Reading mutations in a nanobody against a Cys-tRNA deacylase

The target is Cys-tRNA(Pro)/Cys-tRNA(Cys) deacylase from Bacillota, possibly a single domain of it: MTKKVAKTNAARMLDKEKITYESLYYTVEDGKVDGVSVAGKIGYPPELVYKTLVASGASKQAYVFVIPVAEELDLKKAAKAAGEKKIEMVPVKDILSLTGYVRGGCSPVGMKKSFPTFVSAEAEQLSQLIVSAGKIGMQIKLAPTELVSVTKGQFAELTVLSQ

The starting binder is a nanobody (VHH) of 118 residues: QVQLQESGGGLVQPGGSLRLSCIASGRTSSIFFMGWFRQVPGKERTFVSGISGKNDRTYYVNSVKGRFTISRDRAKNTVYLQMNSLKPEDTAVYYCAAFLLKNPPDYWGQGTQVTVSS

Modelled complex:
């Protein structure tokens, strides 16, 4: 059974830039939308699936951080990468107005404004990674270098190493 | 070039247990993640559980947490999936997979059938 979903702004931007990507779809069921559950639904290891976090610096500048779904953002490393004195997460209620995407469907690609974007350094080793396509139920798979190119971002050390 | 050999599937009653094994051979030192996926006919393959090659961090989808345990024996290059408290919805073909850095996940076992009869 195939259900087509309308292209998101992220997908349209990738098409316009002629970037190779694959669209991946999953059905949404209540209580099963954490990043590891999504990885299972689309058939990929969680270490290839990345979540998009929006944070603000002391300057009030917003920043985008893209890290593996099972990892946590290290706020000190994020501040260092962004050149900010401190970084704090943007309140969930502000995500839609800031990015144009709903929580849980926030893509690093095609936000309504350009924000400095940082992708976790371990992604550089991968041939492909998976991020939200900008809508709950849809993911995109693309090369990390293409993600950095289309977002005009950079790789950085961002995650808390937990044992 | 990695070869994967699965074993341990079978027929079991609800509430029962099975232990799947996956033996890896070849260039196993380059594996960054090994895991189990399952597929029901007519549906897409889904991730079940996996273990990181670097730090042995384990992952489980919510539907199997507390019931399934993944582990590895590095000396034998073997990954195990202990499946307890099996339910009819766990019925599927279970595939072992190995993922390498810088390459797409290309290495899959042949699959082993797990059937939980109602």
């Amino acid at each position: 059974m195939t259900k087509k979903v309308a292209k998101t702004n992220a997908a349209r931007m990738l098409d316009k830039e002629k970037i190779t990507y694959e669209s991946l779809y999953y059905t949404v069921e209540d209580g099963k939308v954490d990043g590891v559950s999504v990885a299972g639904k689309i058939g990929y290891p969680p270490e290839l699936v990345y979540k998009t976090l929006v944070a603000s610096g002391a300057s009030k500048q917003a920043y985008v951080f893209v890290i593996p779904v099972a990892e946590e953002l290290d706020l000190k490393k994020a501040a260092k990468a962004a050149g900010e004195k401190k970084i704090e997460m943007v309140p969930v209620k502000d995500i839609l107005s800031l990015t144009g995407y709903v929580r849980g469907g926030c893509s690093p690609v095609g936000m309504k404004k350009s924000f400095p974007t940082f992708v976790s350094a371990e992604a550089e080793q991968l041939s492909q990674l998976i991020v939200s396509a900008g809508k709950i139920g849809m993911q995109i798979k693309l090369a990390p270098t293409e993600l950095v190119s289309v977002t005009k971002g950079q790789f950085a050390e961002l995650t808390v190493l937990s044992q | 070039q990695v070869q994967l050999q699965e074993s341990g599937g079978g027929l079991v009653q609800p509430g029962g247990s099975l232990r799947l094994s996956c033996i890896a051979s070849g260039r196993t030192s380059s594996i960054f993640f090994m895991g189990w996926f399952r597929q029901v006919p007519g549906k897409e393959r889904t991730f079940v559980s996996g273990i990181s090659g670097k730090n042995d961090r384990t992952y489980y989808v919510n539907s199997v947490k507390g019931r399934f345990t993944i582990s590895r024996d590095r000396a034998k290059n073997t990954v195990y999936l202990q499946m307890n408290s099996l339910k009819p919805e766990d019925t599927a073909v279970y595939y072992c997979a190995a993922f390498l850095l810088k390459n797409p996940p290309d290495y899959w076992g042949q699959g082993t059938q797990v059937t939980v009869s109602s």

The site includes a target stretch from V36 to L48, where helical residues flank the loop G43, Y44 and P45. Nearby lie the target's A70 and E71, and a segment bearing E122, Q125, L126 and S127. Numbering runs sequentially along each chain, without an antibody scheme. Every structure and outcome here is computed, and none has been tested by experiment.

Each candidate is built on the running best and compared with it. At first that is the starting nanobody, which cannot be placed reliably on the target, so its contacts are unknown.

I31T + K102F puts a small polar side chain in the binder's CDR1 and replaces a positive charge in CDR3 with an aromatic ring. How does the pair alter recognition of the target?

Prediction: Recognition is expected to worsen. Neither new residue can be located with confidence, and either mutation could be responsible. The pair is dropped.

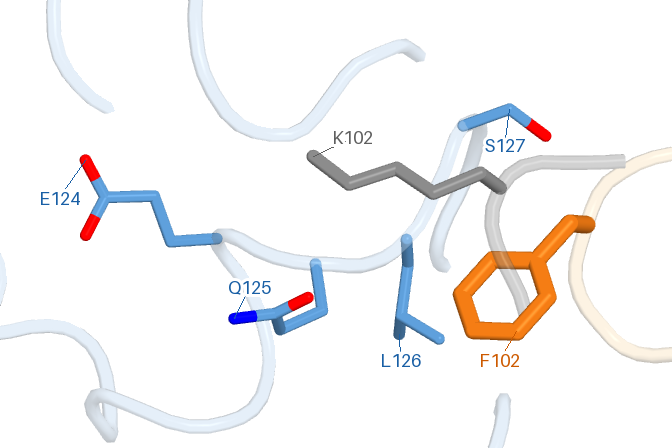
K102F is shown near target E124, Q125, L126 and S127, with the old side chain gray, the new one orange and the target's residues blue. In every panel, a dashed line is a polar contact in that particular model; a bond that most other predictions lack is treated as absent in the text.

S52Y replaces a small serine in the binder's CDR2 with tyrosine. What follows for complex formation?

Prediction: Complex formation is predicted to be disfavoured. Tyrosine keeps a hydroxyl but carries it much farther out on a bulky ring, so the position may prefer a short polar side chain.

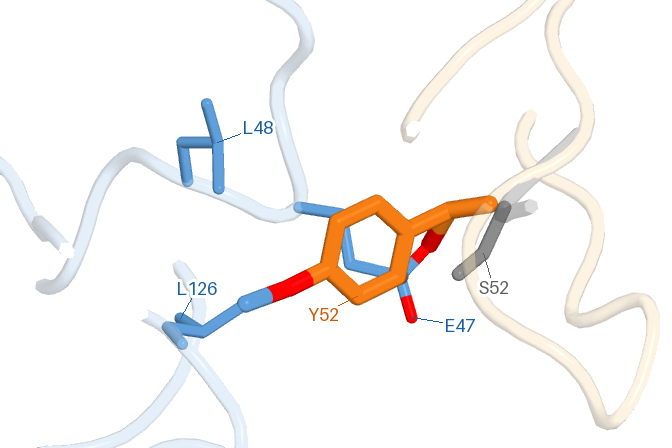
S52Y is shown near target E47, L48 and L126, with the old binder laid onto the new pose.

F99I exchanges an aromatic ring in the binder's CDR3 for a branched aliphatic side chain. Is its effect on affinity enhancing, neutral or detrimental?

Prediction: Detrimental to computed affinity. Both residues are hydrophobic, which suggests that size or shape matters, although there is no dependable pose to confirm it.

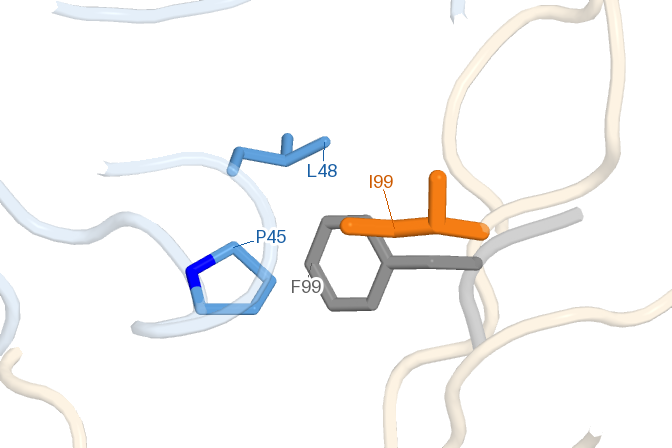
F99I is shown beside target P45 and L48.

F99L puts leucine at the same position, with its branch one carbon farther from the backbone than isoleucine's. Should you worry about binding?

Prediction: Yes, binding is predicted to worsen. Two differently branched replacements fall short, so phenylalanine's larger, flat ring is probably what counts.

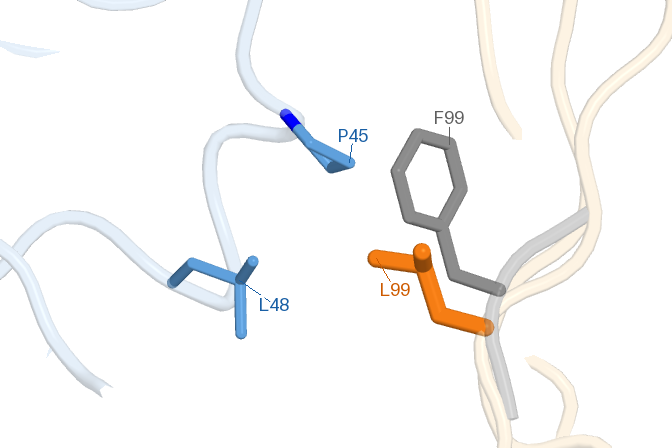
F99L is shown beside target P45 and L48.

S52G + K102R removes the serine side chain from the binder's CDR2 and exchanges one basic residue for another in CDR3. What does this do to the interaction?

Prediction: It loosens the modelled interaction. Glycine loses a hydroxyl and makes a backbone more flexible, either of which could be costly, but this candidate alone cannot separate the two mutations.

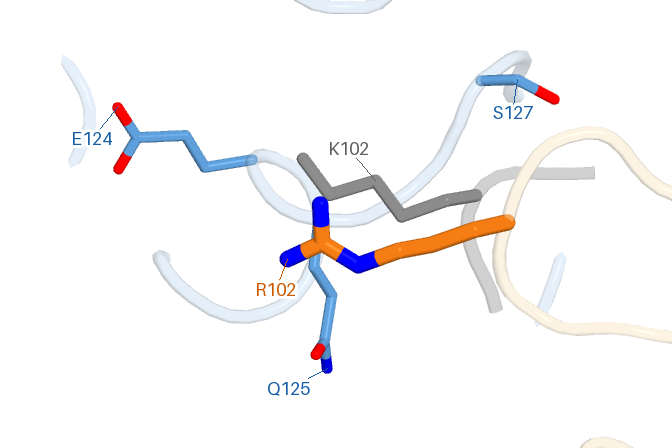
K102R, one mutation of the pair, is shown near target E124, Q125 and S127.

Y59F removes the hydroxyl from a tyrosine in the binder's CDR2. Is binding lower or higher afterwards?

Prediction: Neither; predicted binding is essentially the same. The hydroxyl seems dispensable in this background. With nothing gained, the starting design remains the running best.

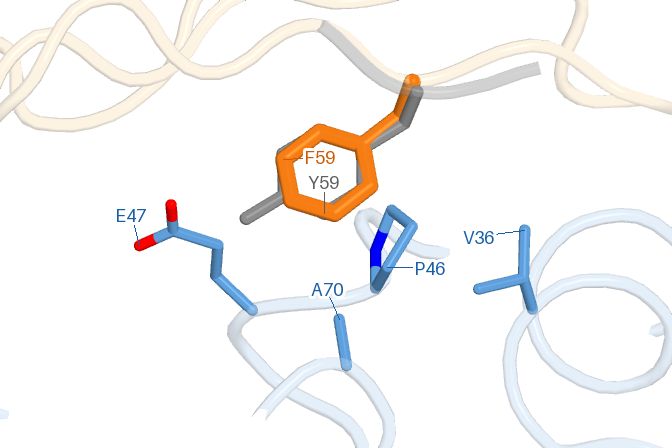
Y59F is shown near target V36, P46, E47 and A70.

K102R now comes alone, spreading the CDR3 residue's positive charge over a guanidinium group. How does it alter recognition?

Prediction: Computed recognition is about unchanged, and the mutation is not kept. This points to S52G as the likely liability in the earlier pair. Both enlarging the binder's S52 and removing its side chain thus appear unfavourable.

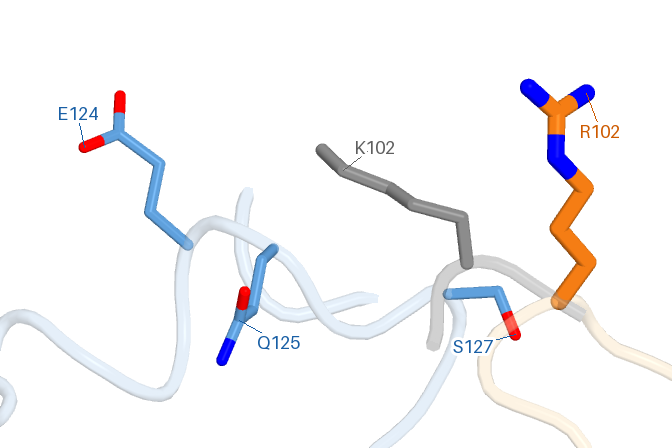
K102R is shown near target E124, Q125 and S127.

F32W enlarges an aromatic residue in the binder's CDR1 from one ring to two. What do you expect for complex formation?

Prediction: Complex formation is predicted to be disfavoured. The indole may be too bulky here, though the binder's placement is too uncertain to identify a clash.

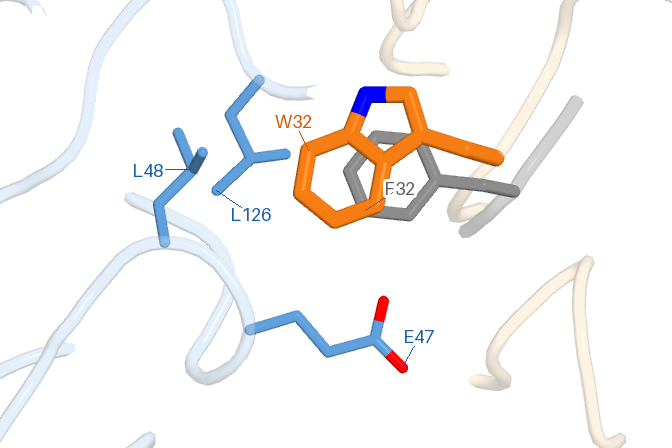
F32W is shown near target E47, L48 and L126.

N103P replaces a polar residue in the binder's CDR3 with proline, directly before two existing prolines. Would you class its effect on affinity as enhancing, neutral or detrimental?

Prediction: Neutral for expected affinity. P103 makes no consistent contact with the target, and restricting the backbone here brings no evident benefit. N103 stays.

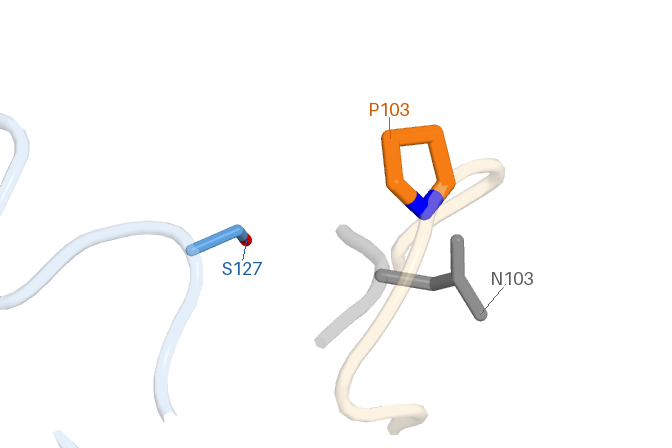
N103P is shown near target S127.

K102T replaces the long, charged lysine in the binder's CDR3 with a short, uncharged threonine. Is there reason to fear for binding?

Prediction: No, it seems to leave computed binding alone. The pose remains uncertain, but tolerance of both threonine and arginine suggests that neither length nor charge is critical here in the starting design.

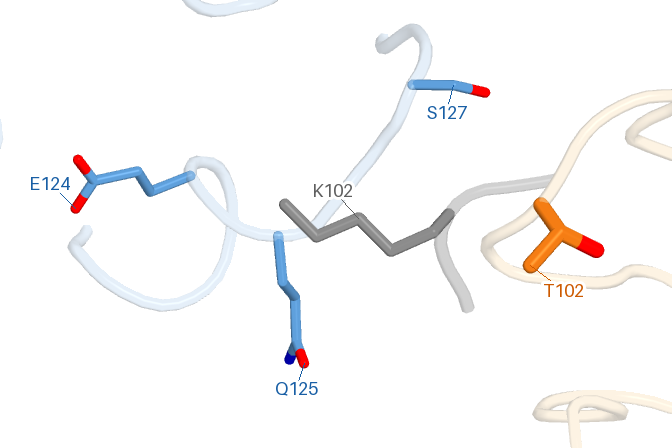
K102T is shown near target E124, Q125 and S127.

F33M trades a rigid ring in the binder's CDR1 for a flexible hydrophobic chain. What does it do to the interaction?

Prediction: It weakens the predicted interaction. No reliable contacts explain the loss, but a flat ring may supply something that hydrophobicity alone does not.

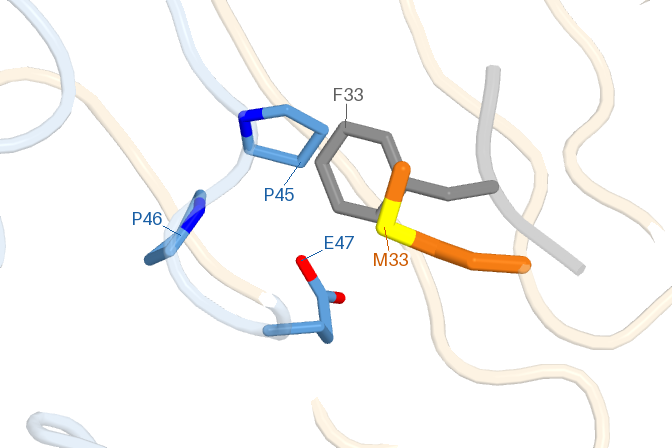
F33M is shown near target P45, P46 and E47.

Y59H puts a smaller, more polar ring in the binder's CDR2. Does binding end up lower or higher?

Prediction: Neither; modelled binding is much the same. Tyrosine, phenylalanine and histidine all serve about equally in this background. The running best is still the starting design.

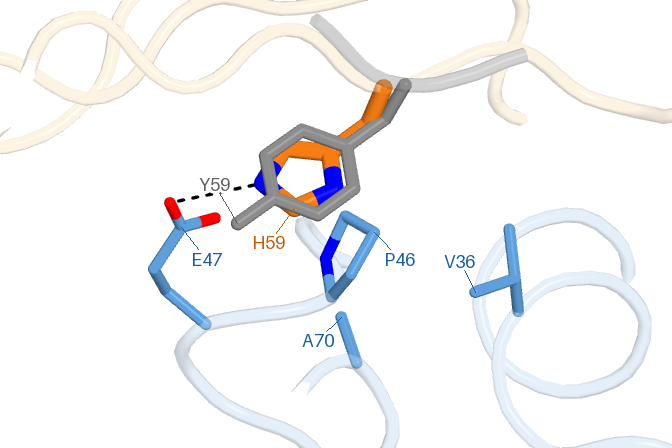
Y59H is shown near target V36, P46, E47 and A70.

K54R + D56G changes two residues in the binder's CDR2, neither with known contacts. One keeps its positive charge, while the other loses a negative charge and gains backbone freedom. How does the pair alter recognition?

Prediction: Recognition is predicted to improve, and this candidate becomes the running best. The binder now has a definable pose, yet R54 only grazes target E122 and G56 holds no lasting contact, so direct contacts explain little. Removing an aspartate may ease the approach to an acidic site, or glycine may let the loop turn more comfortably. Neither mutation can be credited alone.

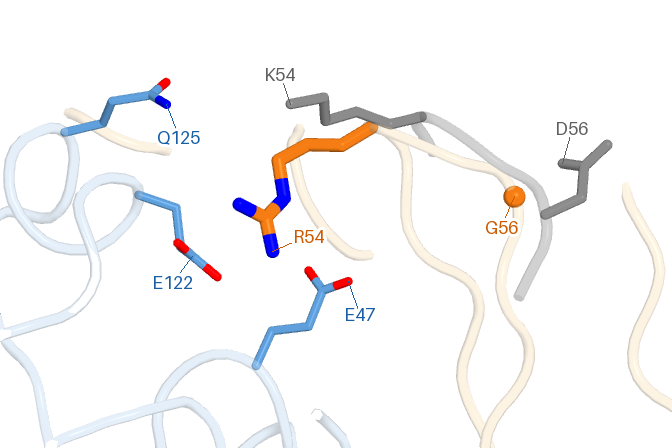
K54R + D56G is shown near target E47, E122 and Q125.

F33H changes a CDR1 ring that, in the new running best, rests against target P45, P46 and E47. What outcome do you expect for complex formation?

Prediction: Complex formation is predicted to be strongly favoured, and F33H is carried forward. H33 still lies against target P45 and now forms a hydrogen bond to E47. Elsewhere, the binder's framework residue F47 gains contact with target P45, and its L101 makes a backbone-to-backbone hydrogen bond with target S127.

Histidine probably suits this spot because it offers a flat face to the proline and a hydrogen bond donor to the glutamate. Phenylalanine offers only the face, and methionine, tried in the starting design, offers neither.

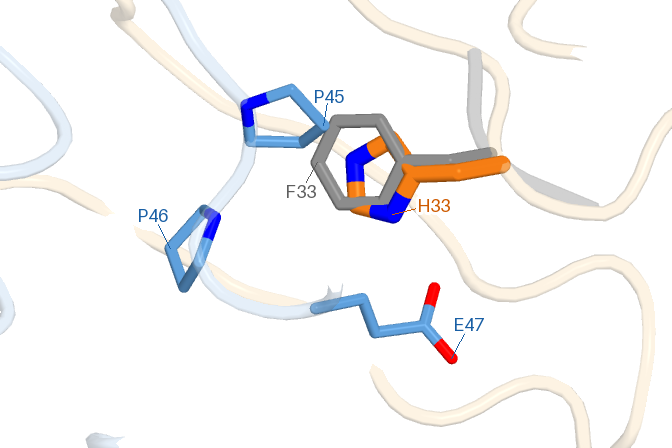
F33H is shown beside target P45, P46 and E47.

F99I + L101V shrinks two hydrophobic residues in the binder's CDR3. F99 sits against target P45, while L101 touches target Q125 and L126 and shares a backbone hydrogen bond with S127. Is the effect on affinity enhancing, neutral or detrimental?

Prediction: Severely detrimental to predicted affinity. The binder can no longer be placed reliably, and the pair is discarded. Both replacements branch close to the backbone, which may reduce their reach and change the loop's shape. F99I is already unfavourable alone in the starting design, so it probably contributes, but the share due to L101V is unknown.

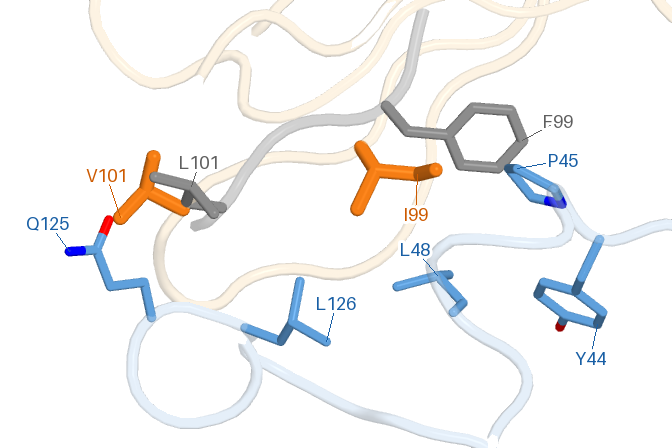
F99I + L101V is shown near target Y44, P45, L48, Q125 and L126.

P105N replaces a proline in the binder's CDR3 that only brushes target S127. Should you worry that losing this rigid residue will spoil binding?

Prediction: No, binding is predicted to improve greatly, and P105N joins the running best. N105 has no persistent contact with the target, but the interface shifts elsewhere. The binder's F32 gains contact with target E47, and its K102 settles against target Q125, with a hydrogen bond between their backbones. The backbone bond between binder L101 and target S127 is lost.

The likely explanation is indirect: removing proline's constraint may let CDR3 lie differently along the target. A residue can shape an interface without being part of it.

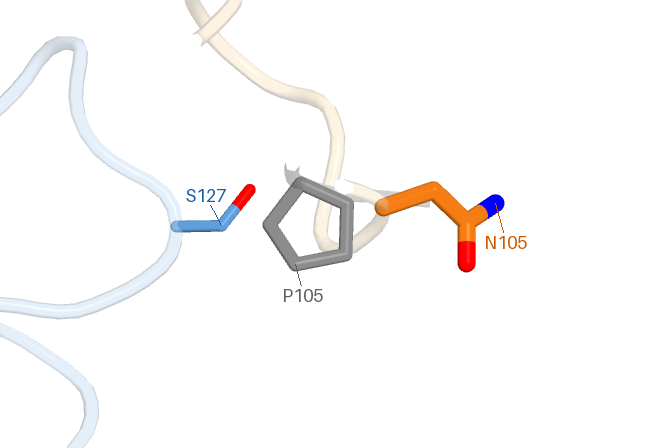
P105N is shown near target S127.

Y59S + L101H changes two binder loops. Y59 in CDR2 lies across target P46, E47 and A70, and L101 in CDR3 leans on target Q125. What does the pair do to the interaction?

Prediction: It greatly loosens the modelled interaction, leaving no dependable pose, so neither mutation is kept. Serine cannot cover the surface that a ring does, and both replacements tolerated earlier at position 59 retain a ring. Histidine may also fit poorly in place of leucine, so the loss cannot be assigned to either mutation alone.

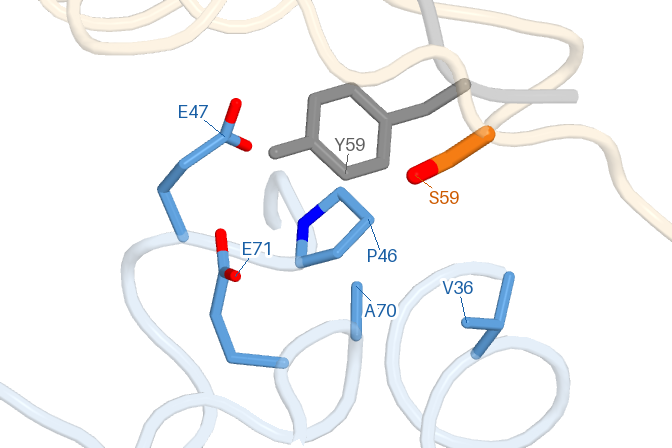
Y59S, one mutation of the pair, is shown near target V36, P46, E47, A70 and E71.

K102R returns in a binder whose K102 now rests against target Q125 and hydrogen bonds to it, including backbone to backbone. Is binding lower or higher in this setting?

Prediction: Neither; expected binding is essentially the same, and lysine stays. R102 keeps the backbone bond and the packing against Q125, while the additional hydrogen bond disappears at no clear cost. The backbone probably matters more than the side chain's tip, which fits the earlier tolerance of arginine and threonine.

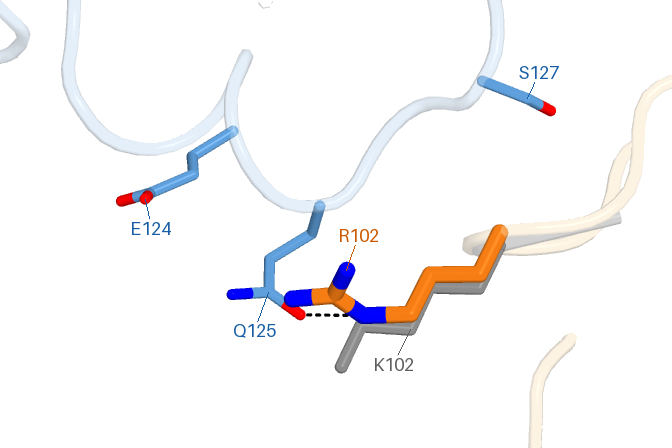
K102R is shown beside target E124, Q125 and S127.

The best design overall carries F33H + K54R + D56G + P105N. It is predicted to bind far better than the start, with a confidently modelled interface. Its sequence is: QVQLQESGGGLVQPGGSLRLSCIASGRTSSIFHMGWFRQVPGKERTFVSGISGRNGRTYYVNSVKGRFTISRDRAKNTVYLQMNSLKPEDTAVYYCAAFLLKNPNDYWGQGTQVTVSS

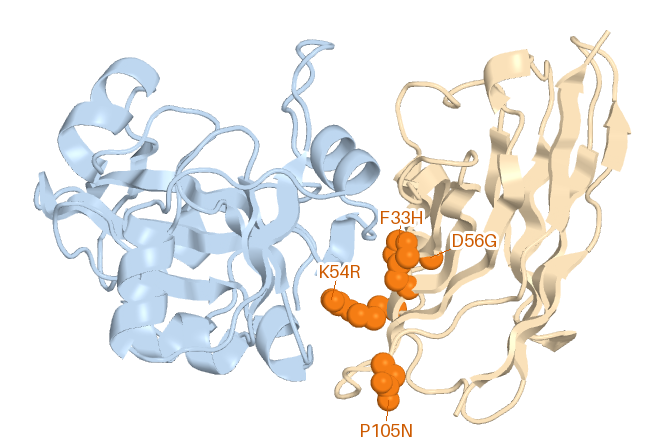
The whole final complex is shown with the target pale blue, the binder pale orange and the side chains that differ from the start as orange spheres.

What does this target want from a binder? The predictions favour rings gathered around its P45 to L48 stretch. The binder's F99 covers target P45 and L48, F32 meets target E47, L48 and L126, and Y59 spans target P46, E47 and A70. The framework also takes part, with binder F37 against target G43 and Y44, and binder F47 against target G40, P45 and P46, its backbone bonded to that of G40.

Among these rings, the predictions favour polar partners for the target's glutamates. Binder H33 and S52 both hydrogen bond to target E47, so position 33 is best served by a ring that can donate a hydrogen bond, and position 52 by a small hydroxyl side chain. Binder R57 forms a salt bridge with target E71 and bonds to the backbone of A70, although it, like the framework rings, is untested by mutation. In CDR3, L101 and K102 lie against target Q125 and N103 hydrogen bonds with target S127, an arrangement favoured with asparagine instead of proline at 105. Lysine and arginine serve equally at 102, and R54 and G56 are favoured as a pair.

The predictions argue against aliphatic replacements for the binder's rings at 33 and 99, tryptophan at 32, and tyrosine or probably glycine at 52. They also disfavour I31T + K102F, F99I + L101V and Y59S + L101H, so keeping a ring at 59 and leucine at 101 is the cautious choice.